The target was a stress-response A/B barrel domain-containing protein.

Target sequence: MVKHIVFWKLKEEAHGNSAETNAKLIKEKLEALSGQIEGLVKIEVGINFLESAGNYDLALYSEVASHEALDYYQNHPLHQAVLPFIREAVASRIAVDYES

Starting antibody Fv, numbered sequentially along each chain: VH: QVQLVQSGAEVKKPGASVKVSCKASGYTFTERVMHWVRQAPGQGLEWMGYINPENGEAKYNEKFKGKATMTSDTSASTAYMELSSLRSDDTAVYYCARRSLRHSGFAYWGQGTTVTVSS VL: DIVMTQSPSTLSASVGDRVTITCKASQSIMKFLAWYQQKPGKAPKLLISDASKLQSGVPSRFSGSGSGTEFTLTISSLQPDDFATYFCQQSYTIEATFGQGTKLEIK

Computed backbone of the complex, before any changes:
Amino acid sequence: MVKHIVFWKLKEEAHGNSAETNAKLIKEKLEALSGQIEGLVKIEVGINFLESAGNYDLALYSEVASHEALDYYQNHPLHQAVLPFIREAVASRIAVDYES
Amino acid sequence: QVQLVQSGAEVKKPGASVKVSCKASGYTFTERVMHWVRQAPGQGLEWMGYINPENGEAKYNEKFKGKATMTSDTSASTAYMELSSLRSDDTAVYYCARRSLRHSGFAYWGQGTTVTVSS
Amino acid sequence: DIVMTQSPSTLSASVGDRVTITCKASQSIMKFLAWYQQKPGKAPKLLISDASKLQSGVPSRFSGSGSGTEFTLTISSLQPDDFATYFCQQSYTIEATFGQGTKLEIK
Repeated sequence: MVKHIVFWKLKEEAHGNSAETNAKLIKEKLEALSGQIEGLVKIEVGINFLESAGNYDLALYSEVASHEALDYYQNHPLHQAVLPFIREAVASRIAVDYES
Repeated sequence: QVQLVQSGAEVKKPGASVKVSCKASGYTFTERVMHWVRQAPGQGLEWMGYINPENGEAKYNEKFKGKATMTSDTSASTAYMELSSLRSDDTAVYYCARRSLRHSGFAYWGQGTTVTVSS
Repeated sequence: DIVMTQSPSTLSASVGDRVTITCKASQSIMKFLAWYQQKPGKAPKLLISDASKLQSGVPSRFSGSGSGTEFTLTISSLQPDDFATYFCQQSYTIEATFGQGTKLEIK
């Protein structure tokens, strides 16, 4: 099992949308991949709720069956189709991939 | 625990200017833009624009370009809105307000500052 | 600009009544609509976000529905505290626009 975790900071405005709109669209677009990609075991996008810290805005939590499944997921047409939307909306990104 | 506290009511003559303040607490001031919203007596709410305290850049509703100037002081966690060349139809309540990623709309509002312009 | 149109402008009702306020957007805003309650001399209070999500501390007699261009706010059994002005607001863009308001008056 491989865990793929990403944190994003969003731009205040992208796609003509507010940051709150883009947060929810990114969550919807990514979570719609659930059950659509072989080897993608779990996908969840969380929106930060804590106001008083320098937290990031979004968290992607995903589980893939193997290293090969991670490559397949990342190169899958459905995943690739979402990336341009995310890239334009994001101000910064940090990520980790680990085995568990 | 987010709080927005605005400066007190102002009475001005036509042609003067006024500067309204909005002191923020309970969050990192530079993480979100601060919006300003106007409400004329007996009227609805109008979005005026915002100030980005991270970089000092403002965005204005076209209606208020040249009338309003939005600034901030990061060391004081305070946003400002200045209205110039006041006219009687600038009489309104002016609110600062902030969005949240978790909710659509303005989750946090200042108490409002009444600006009265009379001769 | 996204124009928000609210109806009715004024609504007279009695305690215990079911009331409905509508809001129309000039273009699709999906579900990104907020409802506010405002009492005289007070700032607006956010009641509902994302068209239907009640804010913490808001009574369950308030509900919201809709998506796209048409939205409703419903109060299932009107209480004395509910006589106020109500606004809708699109939050799809950073340039927020508000409905003109609905004044809910005691009959």

All structures and outcomes here were predicted by computation, not measured.

## Heavy-chain K59N

Heavy-chain K59 formed a salt bridge with target E13. Under K59N, the predicted interface became far weaker. No reliable binding mode emerged, possibly because asparagine could not offset the glutamate's charge.

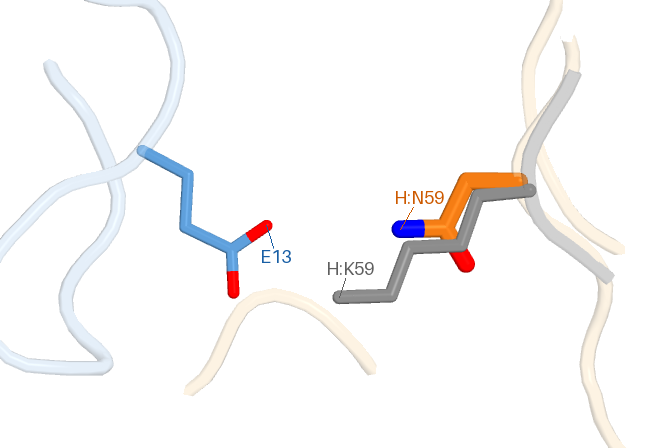
Heavy-chain K59N overlaid on the earlier pose near target E13, with the old side chain gray, the new one orange and target residues blue. Each close-up shows one of several predicted models, with close polar atoms joined by dashes; the text goes by what most predictions agree on, which may be fewer bonds.

## Heavy-chain S104N

Heavy-chain S104 only grazed target E20 and K24. The S104N mutant's modelled interaction lost much of its strength against the incumbent, still the starting design. Its placement was uncertain, but the site may have lacked room for anything larger than serine.

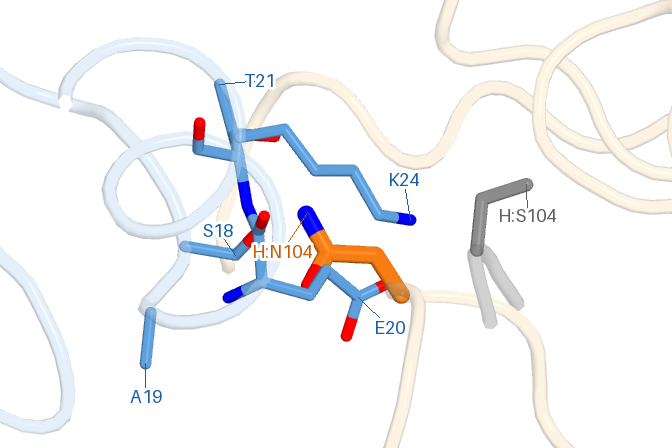
Heavy-chain S104N on the earlier pose, with target S18, A19, E20, T21 and K24.

## Heavy-chain G26A

Heavy-chain G26 lay just within reach of target E51 and S52. Given G26A, the antibody was expected to bind about as well. Alanine stayed equally peripheral, so its methyl group apparently added nothing, and glycine was retained.

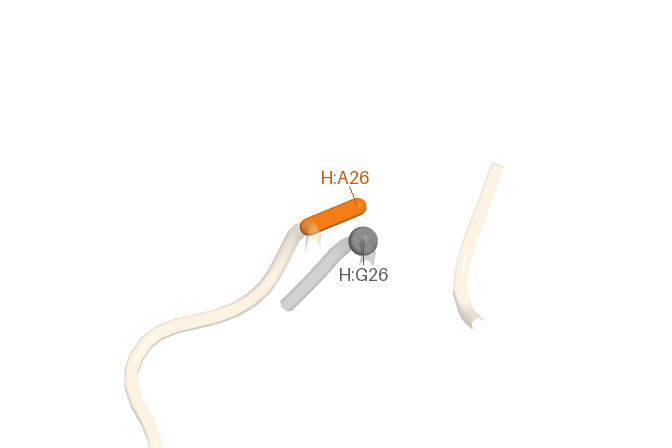
Heavy-chain G26A, with no target residue near enough to draw.

## Heavy-chain G105Y

The backbone of heavy-chain G105 hydrogen-bonded to target E20. Mutant G105Y showed a large loss in computed affinity. It could not be positioned reliably, perhaps because the ring prevented the loop's close approach.

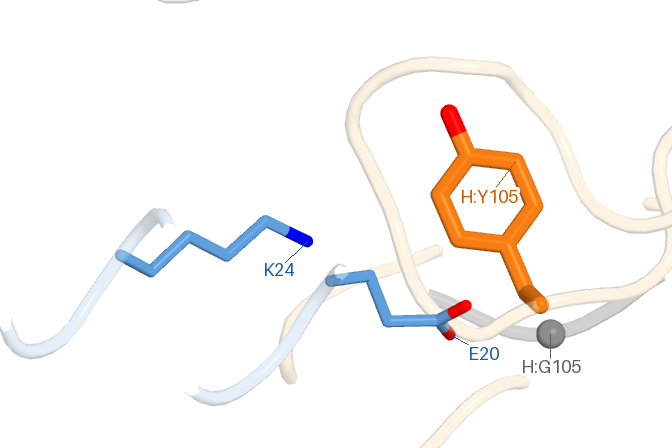
Heavy-chain G105Y on the earlier pose, beside target E20 and K24.

## Light-chain S91Y

Light-chain S91 hydrogen-bonded to target E20 and made backbone hydrogen bonds to S18 and T21. Applied to the incumbent, S91Y strongly disfavored predicted binding. No convincing complex resulted, and tyrosine's long, rigid side chain plausibly fitted this polar cluster poorly.

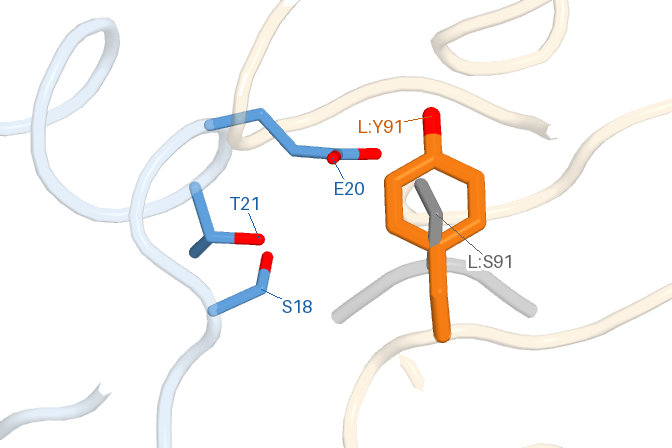
Light-chain S91Y on the earlier pose, with target S18, E20 and T21.

## Heavy-chain R32P

Heavy-chain R32 made salt bridges to target E12 and D57. The R32P form was predicted to grip far less tightly. Its contacts were unresolved, but proline removes the charge and constrains the backbone, and either could have mattered.

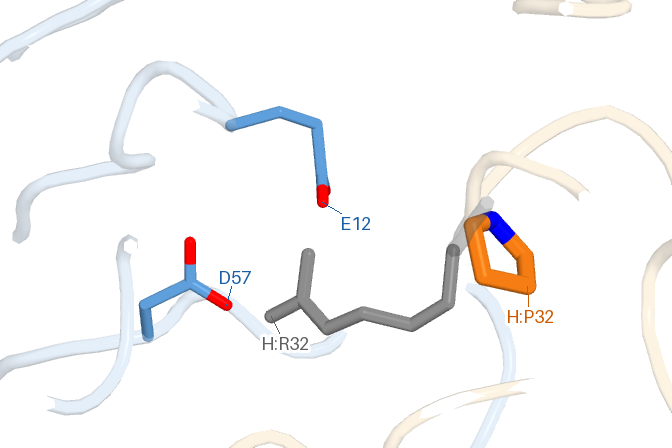
Heavy-chain R32P with target E12 and D57.

## Heavy-chain R98W

Heavy-chain R98 formed a salt bridge with target E51. Under R98W, the modelled interface became much weaker. The geometry was unreliable, probably because a bulky, neutral indole could not replace that ion pair.

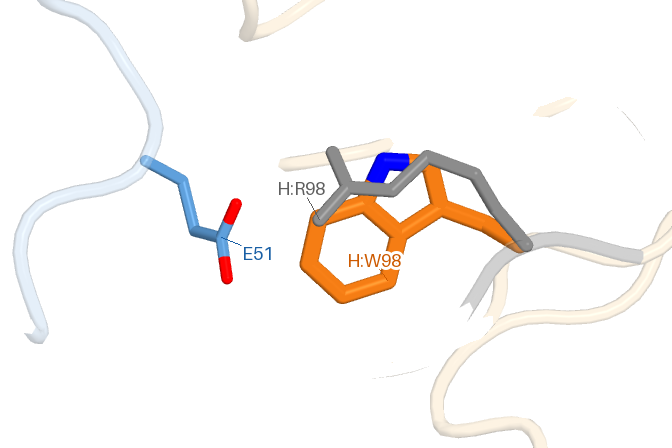
Heavy-chain R98W on the earlier pose, near target E51.

## Light-chain S91H

This edit again replaced the light-chain serine that bonded to target S18, E20 and T21. The S91H mutant's predicted interaction gained strength, and it became the incumbent.

Histidine kept the backbone bonds to target S18 and T21 but lost the bond to E20. Meanwhile, heavy-chain L101 and S104 gained packing against target E20, and S104 hydrogen-bonded to target K24. The benefit may therefore have been indirect, with a polar ring smaller than tyrosine's helping to seat the neighboring heavy-chain loop.

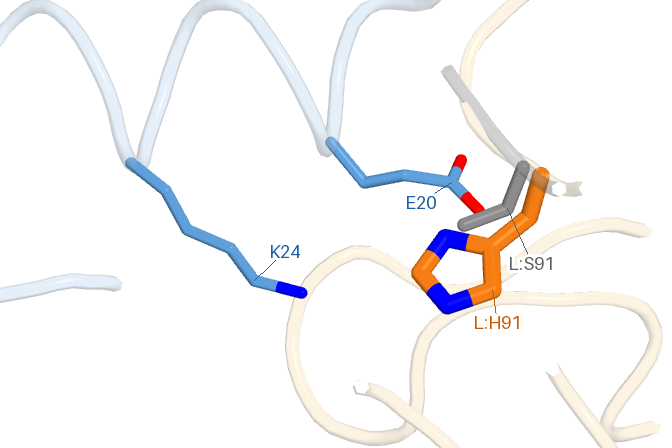
Light-chain S91H with target E20 and K24.

## Heavy-chain S104Y

Heavy-chain S104 now rested against target E20 and hydrogen-bonded to K24. Given S104Y, the antibody was expected to bind far worse. Tyrosine touched both residues but lost the hydrogen bond. Packing also disappeared between heavy-chain V2 and target E51, and between light-chain D50 and target K24. As with asparagine, crowding seemed likely.

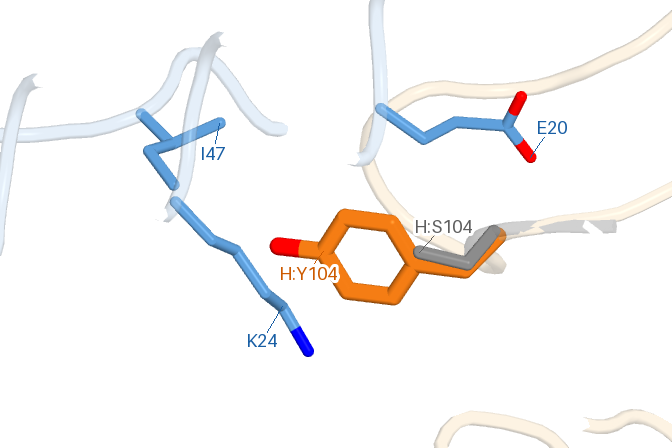
Heavy-chain S104Y with target E20, K24 and I47.

## Light-chain F32W

Light-chain F32 lay against T21 and K24 on a target helix. Mutant F32W showed a steep drop in computed affinity. No dependable pose emerged, suggesting that a site suited to phenylalanine could not take the larger indole.

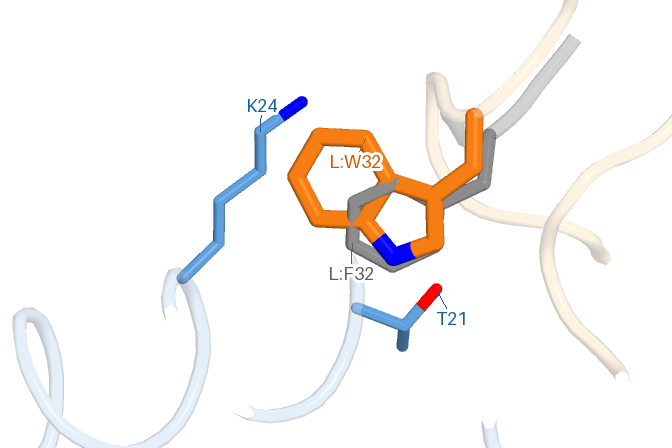
Light-chain F32W with target T21 and K24.

## Heavy-chain R102Y

Heavy-chain R102 leaned on target F49 without forming a salt bridge. Applied to the incumbent, R102Y favored predicted binding and was carried forward alongside light-chain S91H.

Tyrosine covered target I47, N48 and F49. Light-chain H91 also gained packing against target E20, while heavy-chain S100 lost a hydrogen bond to target E51. An aromatic ring probably matched this largely nonpolar patch better than a charged side chain.

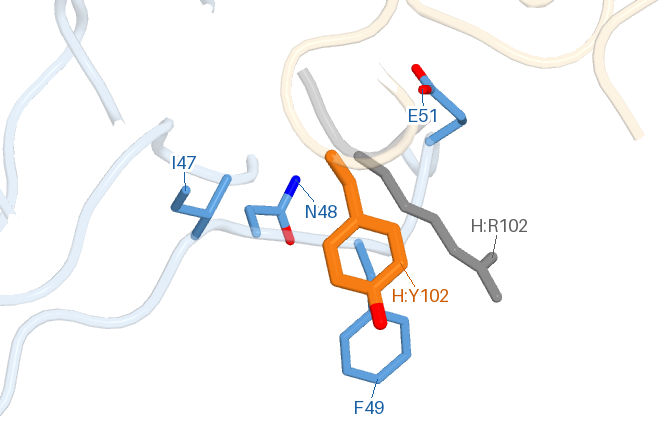
Heavy-chain R102Y with target I47, N48, F49 and E51.

## Light-chain H91R

Light-chain H91 sat against target E20, with backbone bonds to S18 and T21. The H91R form was predicted to grip less tightly, so histidine stayed.

Arginine kept the backbone bonds and formed a salt bridge with target E20, while heavy-chain R99 gained one with target E12. However, hydrogen bonds from heavy-chain G105 to target E20 and heavy-chain Y108 to target E51 vanished. The extra ion pairs apparently did not repay the disturbed fit.

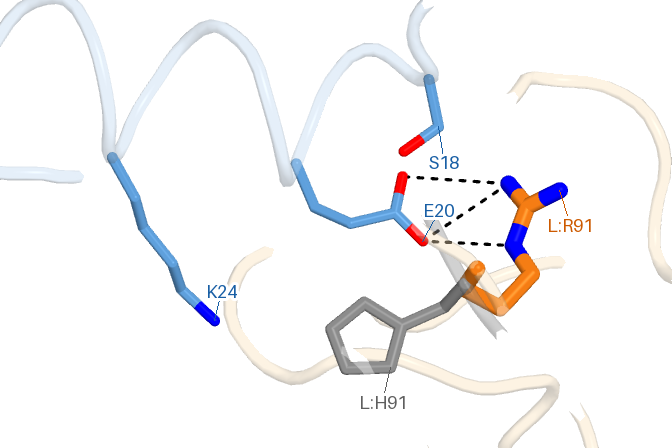
Light-chain H91R with target S18, E20 and K24.

## Heavy-chain R98T

Heavy-chain R98 still paired with target E51. Under R98T, the computed interface weakened sharply, leaving no trustworthy pose. Since small threonine and bulky tryptophan both fared badly, the missing charge was a likelier cause than size alone.

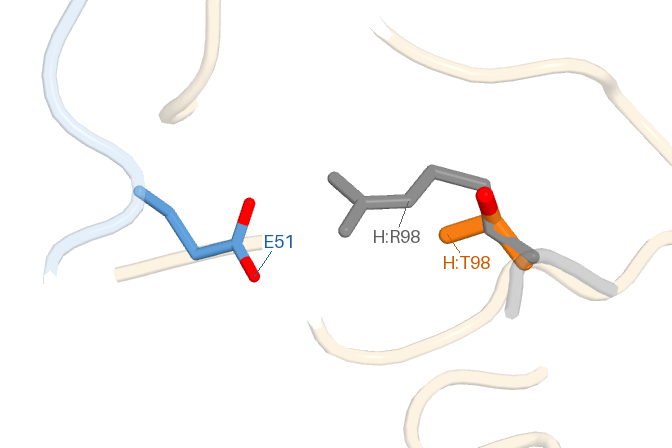
Heavy-chain R98T on the earlier pose, near target E51.

## Light-chain I94L

Light-chain I94 packed against target E12 and E13. The I94L mutant's modelled interaction roughly kept the strength of the incumbent, which stayed in place.

Leucine made the same contacts. Target E13 lost its salt bridge with heavy-chain K59, but also its unfavorable closeness to light-chain E95. These changes may have cancelled, suggesting that the bridge alone did not explain the K59N result.

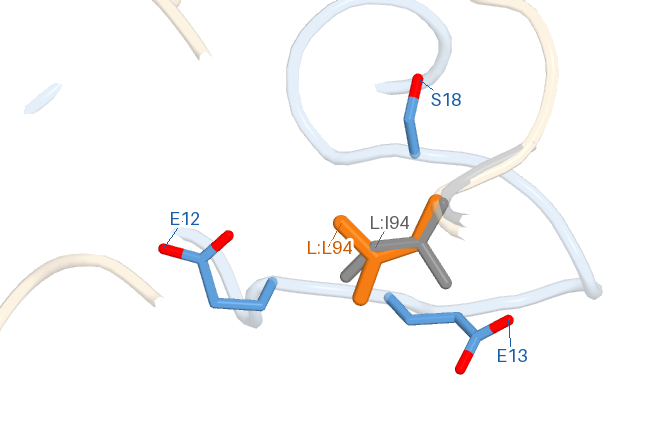
Light-chain I94L with target E12, E13 and S18.

## Heavy-chain L101G

Heavy-chain L101 nestled among target A19, E20, A23, I47 and D57. Mutant L101G suffered a large loss in predicted affinity. It lacked a well-defined binding mode, presumably because glycine removed a hydrophobic anchor between helix and strands and loosened the loop.

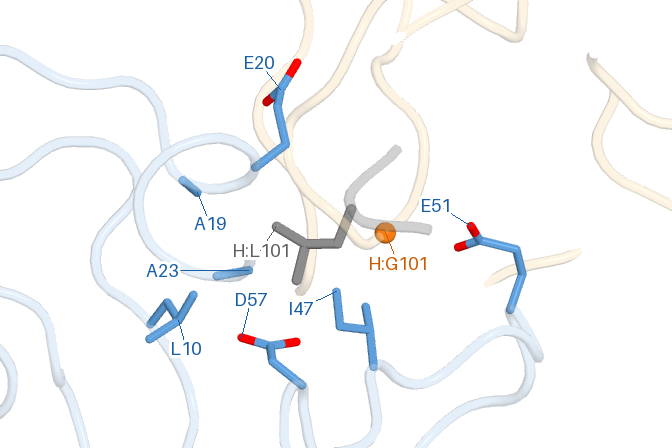
Heavy-chain L101G on the earlier pose, with target residues including A19, E20, A23, I47 and D57.

## Heavy-chain R99T

Heavy-chain R99 made a salt bridge to target E20. Applied to the incumbent, R99T heavily disfavored modelled binding. New contacts could not be assigned, but short, neutral threonine likely left that glutamate without its charge partner.

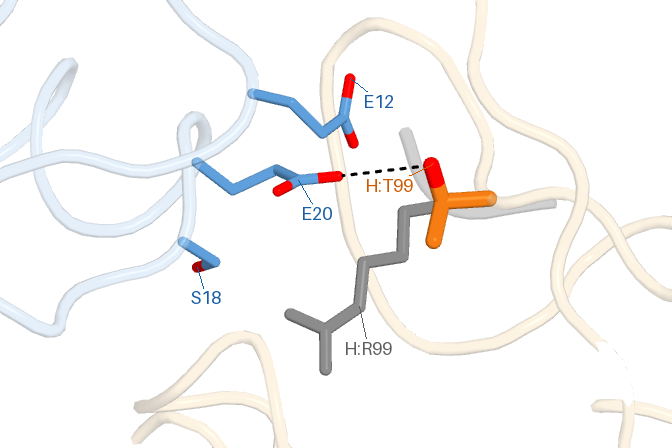
Heavy-chain R99T with target E12, S18 and E20.

## Heavy-chain R32H

Heavy-chain R32 still bridged target E12 and D57. The R32H form was expected to grip much less tightly. Its pose was uncertain. Histidine is shorter and mostly neutral, so this result, together with proline's, pointed to a need for arginine's reach and charge.

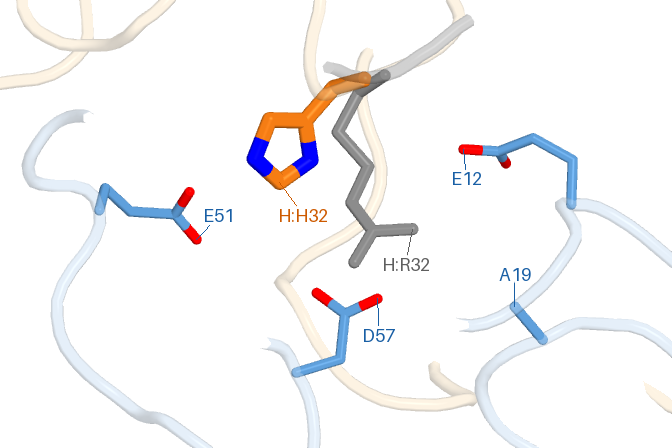
Heavy-chain R32H on the earlier pose, with target E12, A19, E51 and D57.

## What the predictions favored

The best design combined light-chain S91H with heavy-chain R102Y. Its interface was confidently modelled, and its predicted binding was far better than the starting antibody's.

Final sequence: VH: QVQLVQSGAEVKKPGASVKVSCKASGYTFTERVMHWVRQAPGQGLEWMGYINPENGEAKYNEKFKGKATMTSDTSASTAYMELSSLRSDDTAVYYCARRSLYHSGFAYWGQGTTVTVSS VL: DIVMTQSPSTLSASVGDRVTITCKASQSIMKFLAWYQQKPGKAPKLLISDASKLQSGVPSRFSGSGSGTEFTLTISSLQPDDFATYFCQQHYTIEATFGQGTKLEIK

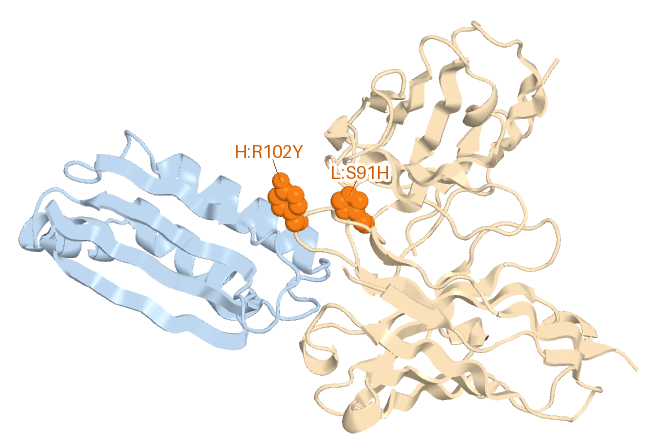
The final complex, with the target pale blue, the binder pale orange and the changed side chains as orange spheres.

The predictions favored long, positive side chains facing the target's acids: heavy-chain R32 at E12 and D57, R98 at E51, R99 at E20 and, less clearly, K59 at E13. They also favored hydrophobic heavy-chain L101 between the target's helix and strands, and aromatic Y102 across target I47 to F49. Around target E20, T21 and K24, fit seemed decisive, with small heavy-chain S104 and G105, light-chain F32 and light-chain H91 preferred. Heavy-chain G26 and light-chain I94 tolerated conservative edits without benefit.

On these predictions, the things to avoid were removing the paired positive charges, stripping away the leucine anchor, enlarging the snug residues along the helix, and adding a salt bridge at the expense of existing hydrogen bonds.